Designing a minibinder against a UPF0149 family protein

A phenylalanine on one of the target's helices marks this site, lying among methionine and leucine side chains with acidic residues along the rim. The target is a UPF0149 family protein from a Xanthomonadales bacterium, possibly one domain of it, and the binder has 64 residues.

Target sequence: MQHPYHGLQGILTHWKADIDAAELHGQVVGLLSGGKPASADGPAVAAALGLTEQLGEATSSEVARIVGALAAASEAALADEQLGFQPLLPDDEQALDERVGALLQWSRGFLAGLGLSGFKVEGQAQGVDEFLADLSTIAASSIDALDGDEESEVAYMELLEFLRMGTLLVHLSSRREAA

Starting binder: MTREELRAEYERQLAATTDPRERRRIFLRYPAALVGRPEAEKLEIISDNFRAAREQVLALLARR

The predicted pose of the binder on its target:
Amino acid sequence: MQHPYHGLQGILTHWKADIDAAELHGQVVGLLSGGKPASADGPAVAAALGLTEQLGEATSSEVARIVGALAAASEAALADEQLGFQPLLPDDEQALDERVGALLQWSRGFLAGLGLSGFKVEGQAQGVDEFLADLSTIAASSIDALDGDEESEVAYMELLEFLRMGTLLVHLSSRREAA
Amino acid sequence: MTREELRAEYERQLAATTDPRERRRIFLRYPAALVGRPEAEKLEIISDNFRAAREQVLALLARR
Repeated sequence: MQHPYHGLQGILTHWKADIDAAELHGQVVGLLSGGKPASADGPAVAAALGLTEQLGEATSSEVARIVGALAAASEAALADEQLGFQPLLPDDEQALDERVGALLQWSRGFLAGLGLSGFKVEGQAQGVDEFLADLSTIAASSIDALDGDEESEVAYMELLEFLRMGTLLVHLSSRREAA
Repeated sequence: MTREELRAEYERQLAATTDPRERRRIFLRYPAALVGRPEAEKLEIISDNFRAAREQVLALLARR
């Protein structure tokens, strides 16, 4: 069974894209979470993220299709009644340093996508400002102190839950503000 | 089951294991009881879970 992270990463590698799967998913989710989604329209999302310019017109319809599908799946996950949203990261069988690196890339992507959305912290739910401040610190750091032992595996899982819940907090806060 | 009862059960399940993979299964399984709940209750649960996770992350980073 092919894990979704590896499937998307393979496509990006084939395209010779400058962005990895974690960063791309983070950007898409950041854009969606920051307010009204730019569009479920794949071309608009790909253009907003600069992929259309990077990859050229010859690949533009396939890029739009893949990015559109990613955006639609992400929007559905963010709206999931069971709070099932998860950042797109390497599966749990991969080395801890690979998973941590991807988590940092996802975090950087999320902050960038949120910035592109025009999101403003003022008026948001309690905790949004704390999440974004902490995430910015984490994303700017070289957190390679996680060295693969059991305590580091626990730390990674808590960091993932922090990221998951913080993202949902931003998304629901933004939707409430727009109402 | 009330939000307080769900939280207590969630914390009980997490306290019963140190296995990171089992803890992740609990993180993902816990919200399943939210089906059909009002949006405001979902936001409160997300805020509670975020704050708990944030406290754990800050504690783990402080040990470095």

Every structure and outcome described here is computed, and none is measured. At the start, the binder's third helix lies across that phenylalanine, target F162, while its second helix meets residues nearby. Each round alters the best design so far and is compared with it. Changes always name binder residues.

Round 1. The changes are R24V, F27K and L43W. R24 bonds with target Q86 and D92 and touches M157, F27 meets M157, E161 and R164, and L43 rests on L172 and R176. The variant scores below the starting design and is dropped. It has no reliable placement on the target, and the three changes cannot be judged separately.

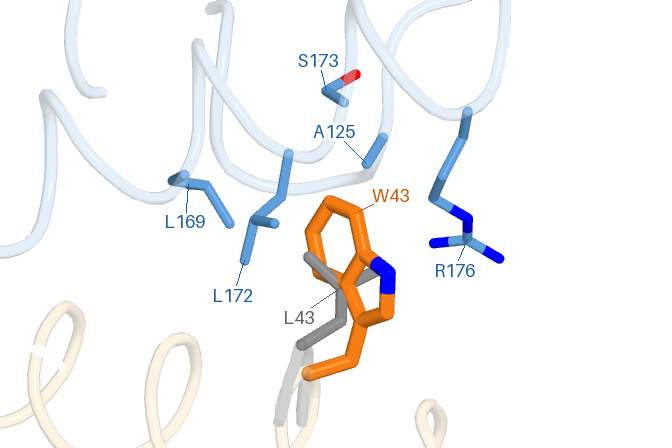
L43W beside target A125, L169, L172 and R176, with the old side chain gray, the new one orange and target residues blue. Each close-up shows one of several predicted models, with close polar atoms joined by dashes; a bond that most other predictions lack is treated as absent in the text.

Round 2. A40S alters a third-helix residue that has no lasting contact with the target. The change is predicted to strengthen binding greatly and is carried forward. S40 makes no steady contact either, and binder L43 loses touch with target R176, so the contacts do not explain the gain.

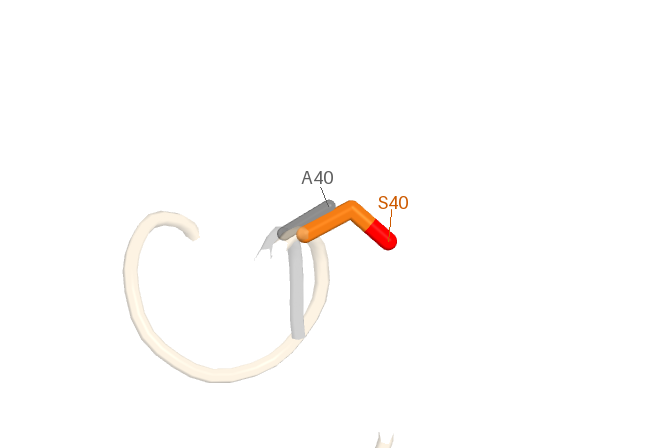
A40S, with no target residue near enough to be drawn.

Round 3. Q56E puts an acid in place of a third-helix glutamine that lies against target E158. The result scores far below the best design so far and is discarded. E56 still touches E158, and binder L61 now reaches target I138. Neighbouring acids can repel, but these contacts do not establish the cause.

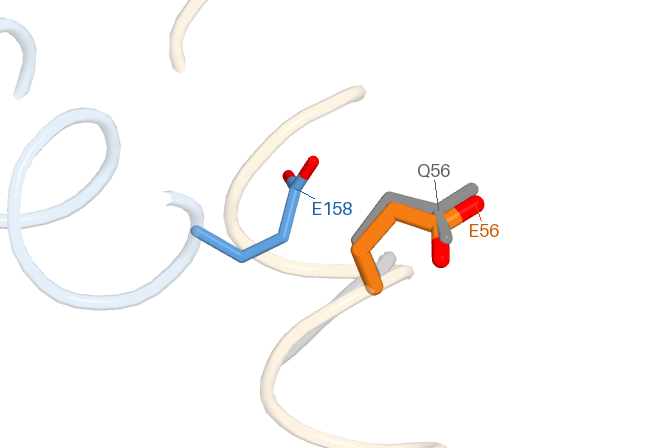
Q56E next to target E158.

Round 4. V35L, E39D and L60M come together. Loop residue V35 touches target Q82, E39 grazes L172, and L60 rests on A155. By the model, this variant is much less likely to bind, and it is set aside. No dependable pose emerges, so it is unclear which of these chemically mild changes matters.

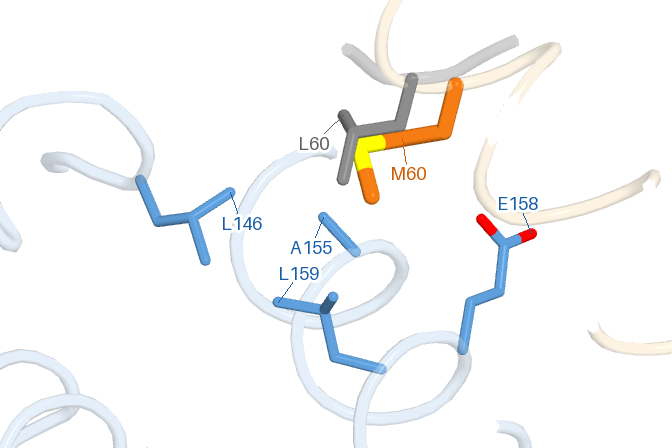
L60M with target L146, A155, E158 and L159.

Round 5. R51L, R54Y and V57W all fall on the third helix. R51 brushes target Q126 and E130, R54 lies on F162 and forms salt bridges with E130 and D134, and V57 fits against E158, L159 and F162. The set is predicted to weaken binding sharply and is rejected. The model cannot settle on a pose. Lost charge pairs and crowding by tryptophan are both plausible causes.

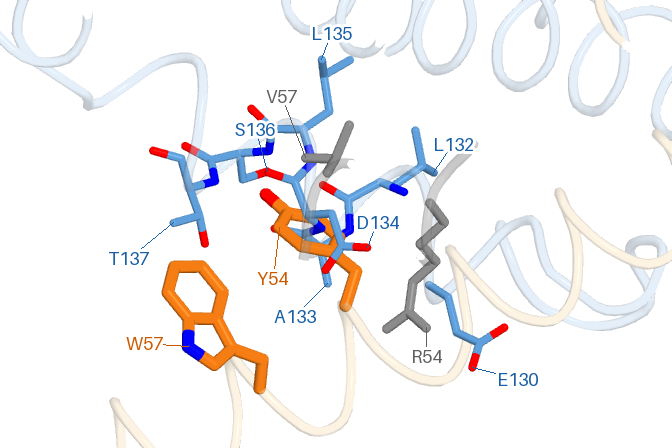
V57W and R54Y laid onto the earlier design's pose, with target E130, A133, D134 and T137.

Round 6. This round combines R23H, E39K and Q56E. R23 forms a salt bridge with target E158, Q56 touches the same residue, and E39 just reaches L172. The variant scores far lower and is not kept. Its placement is uncertain. Losing a positive partner for E158 could contribute, though no change is isolated.

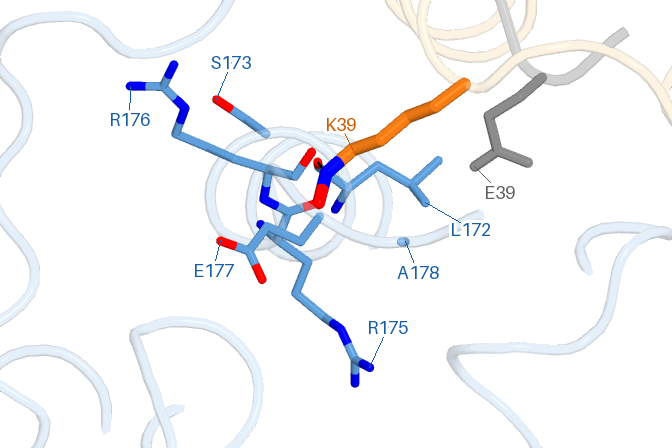
E39K near target L172, R175, R176 and E177.

Round 7. The changes are L43A, F50I and R64Y. L43 touches target L172, F50 sits in a pocket of G127, F131, F162, M165, G166 and L169, and terminal R64 skims A145, L146 and S152. The model finds binding much less likely, and the variant is dropped. There is no trustworthy pose, but smaller side chains at 43 and 50 may leave the hydrophobic surface poorly filled.

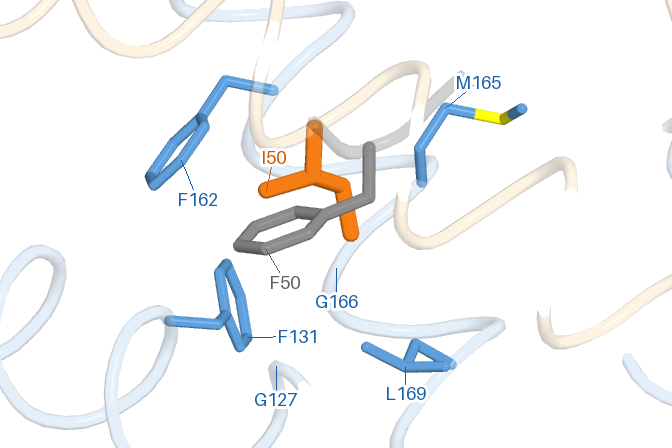
F50I among target G127, F131, F162, M165, G166 and L169.

Round 8. A32I, S40T and L60M are tried together. Loop residue A32 touches target Q82, S40 has no steady partner, and L60 lies on A155. This combination scores far below the best design so far, which stands. No clear pose remains to explain why. L60M also appeared in round 4, but it has company both times.

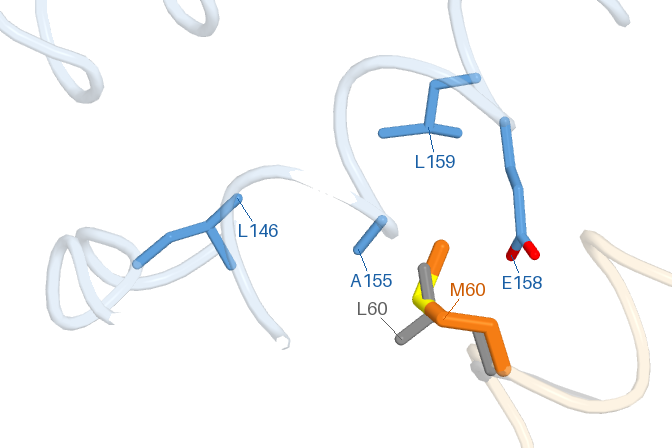
L60M beside target L146, A155, E158 and L159.

Round 9. The changes are L34D, D48E and Q56E. Neither L34, in the loop, nor D48, on the third helix, steadily touches the target, while Q56 lies against E158. Together they are predicted to strengthen binding, and all three are carried forward. D34 and E48 make no lasting contact, and E56 stays against E158 despite their like charges. The second helix changes partners: binder R24 and F27 gain target L83, L28 gains Q82, and P20 leaves E153, V154 and M157. This rearrangement may account for the gain, which belongs to no single change. Given round 3, the effect of Q56E seems to depend on its context.

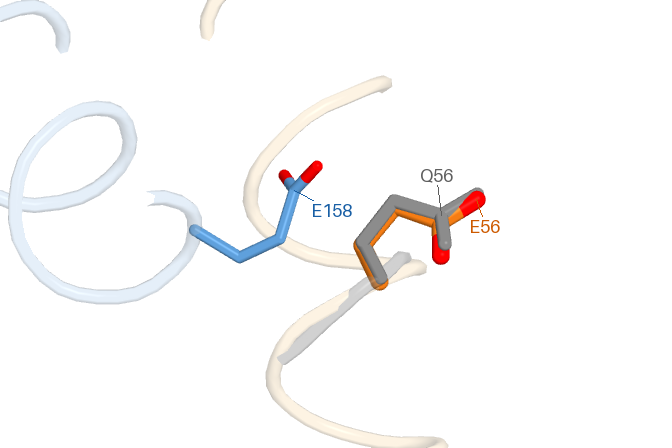
Q56E alongside target E158.

Round 10. F27H, F50W and R54K alter three contacting residues. F27 now rests on target L83, F50 fills the pocket beside F162, and R54 pairs with E130 and D134. The variant is much less likely to bind, by the model, and is discarded. Its pose is unresolved. Tryptophan may be too large for the pocket, or lysine may poorly replace arginine's forked end, which can bond in several directions.

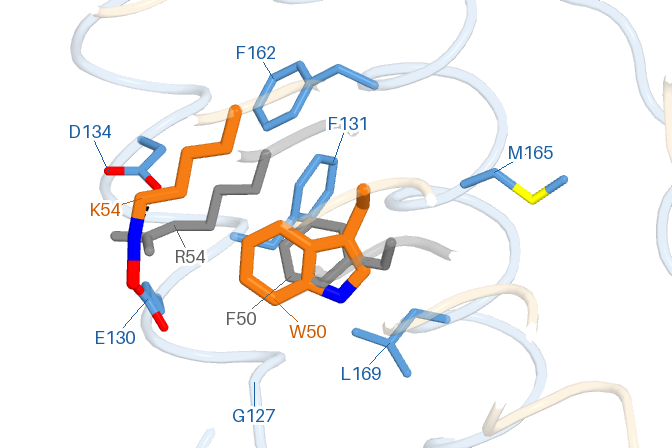
F50W and R54K with target E130, F131, D134, F162, M165 and L169.

Round 11. R21Q, L28F and L58E come together. R21 forms a salt bridge with target E158, L28 lies on Q82 and L83, and L58 grazes D134. Predicted binding weakens greatly, and the set is rejected. F28 keeps both partners and adds E81 and a backbone hydrogen bond to Q82, but Q21 and E58 have no steady contacts. Binder F27 loses L83 and L60 loses A155, while L61 gains D134. Removing a positive charge and adding a negative one probably suits this acidic surface poorly.

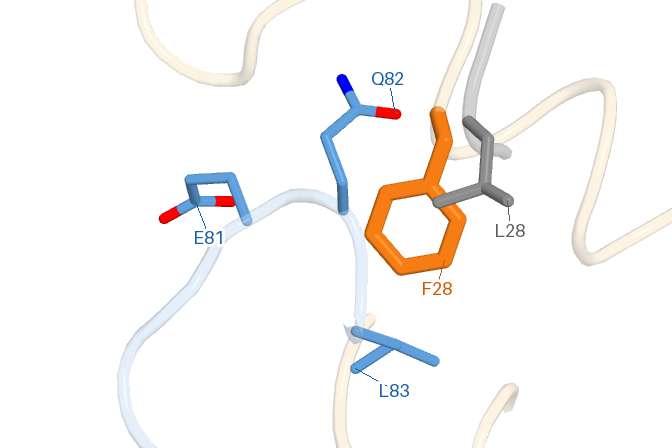
L28F against target E81, Q82 and L83.

Round 12. The changes are F50Y, E56H and R64Y. F50 occupies its pocket, E56 adjoins target E158, and R64 skims I143, D144 and L146. The variant scores about level with the best design so far, which stays. Y50 still lies against F131, F162, M165 and L169, giving up the two glycines but hydrogen bonding to E130 and the F131 backbone. H56 touches E158, binder V57 no longer does, and Y64 only brushes I143. The pocket appears to accept a hydroxyl on the ring, although opposing effects could cancel.

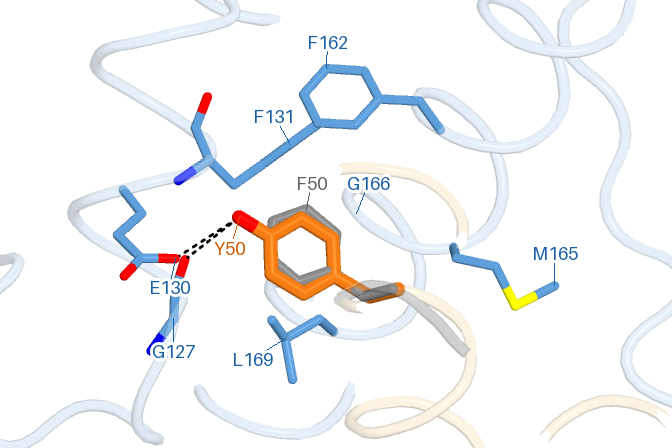
F50Y with target E130, F131, F162, M165 and L169.

Round 13. I46A shortens a third-helix side chain that sits against target L83, L168 and L169. The change is predicted to weaken binding and is dropped. A46 only grazes M165, L168, L169 and L172. Binder R24 and L28 lose L83, while I45 picks it up and K42 touches E81. Alanine is probably too small to fill the space among the target's leucines.

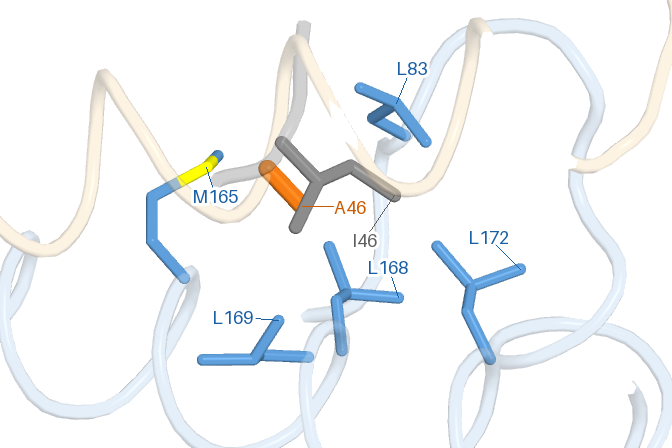
I46A amid target L83, M165, L168, L169 and L172.

Round 14. E39I replaces a glutamate at the start of the third helix that touches target L172 and lies near the like-charged E81. The variant scores far below the best design so far and is not kept. The model finds no reliable pose, and the old contacts do not explain the loss. Glutamate often stabilizes the first turn of a helix, so the effect may arise within the binder.

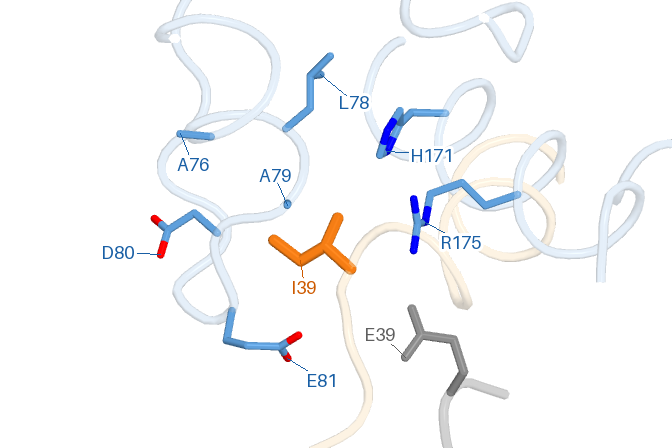
E39I laid onto the earlier design's pose, near target A79, D80, E81, H171 and R175.

Round 15. The changes are R24Q, E56Q and R64Y. R24 touches target L83 and pairs with E161 but lies near the positive R164, E56 adjoins E158, and R64 skims I143, D144 and L146. Predicted binding is essentially unchanged, so the best design so far stays. Q24 keeps L83 and hydrogen bonds to R164, Q56 touches E158, and Y64 settles on L146. Binder L61 gains I138, and V57 loses E158. Relief from repulsion may offset the lost salt bridge.

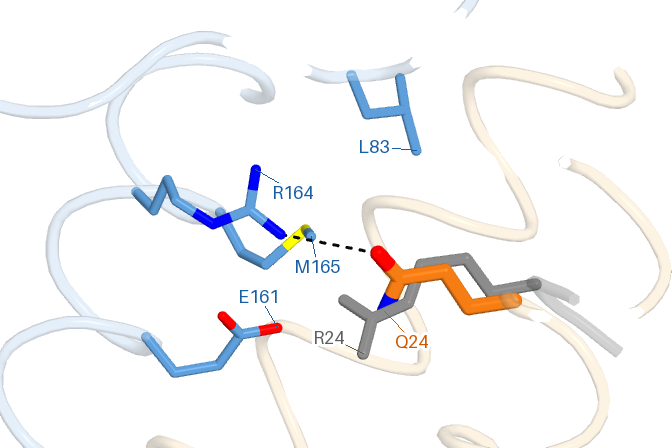
R24Q with target L83, E161, R164 and M165.

The best design overall comes from round 9 and carries L34D, A40S, D48E and Q56E. It scores far above the start, and its interface is predicted with confidence.

Final binder: MTREELRAEYERQLAATTDPRERRRIFLRYPAADVGRPESEKLEIISENFRAAREEVLALLARR

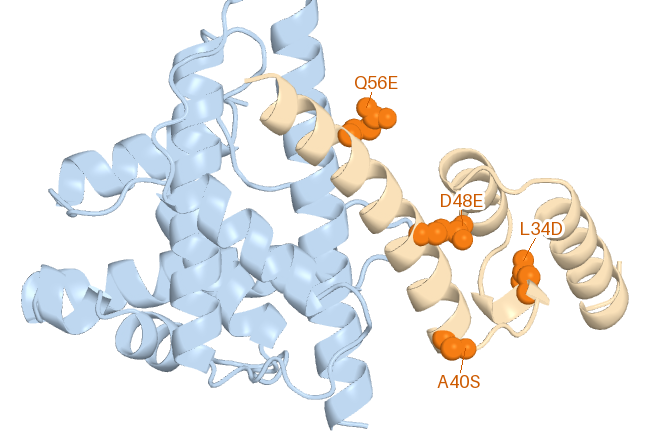
The whole final complex, with the target pale blue, the binder pale orange and side chains that differ from the start as orange spheres.

The predictions favor a hydrophobic stripe along the binder's third helix. Position 50 suits phenylalanine or tyrosine in the pocket by target F131, F162, M165 and L169, and position 46 favors isoleucine's bulk against L83, L168 and L169. Binder L43, A53, V57 and L60 extend the stripe, while F27 and L28 on the second helix cover target L83. Arginines answer the acidic rim: R54 pairs with target E130 and D134, R21 with E158, and R63 with E151, while K42 meets E81. Positions 24, 56 and 64 seem more flexible in combination, though glutamate at 56 scores far lower when introduced alone.

The clearest changes to avoid are alanine at 46 and isoleucine at 39, each tested singly. Resizing the ring at 50 substantially, or replacing the arginines at 21 and 54, also looks unfavorable, though only in combined changes. The model favors keeping serine at 40, a reminder that a residue with no steady target contact can still shift predicted binding greatly.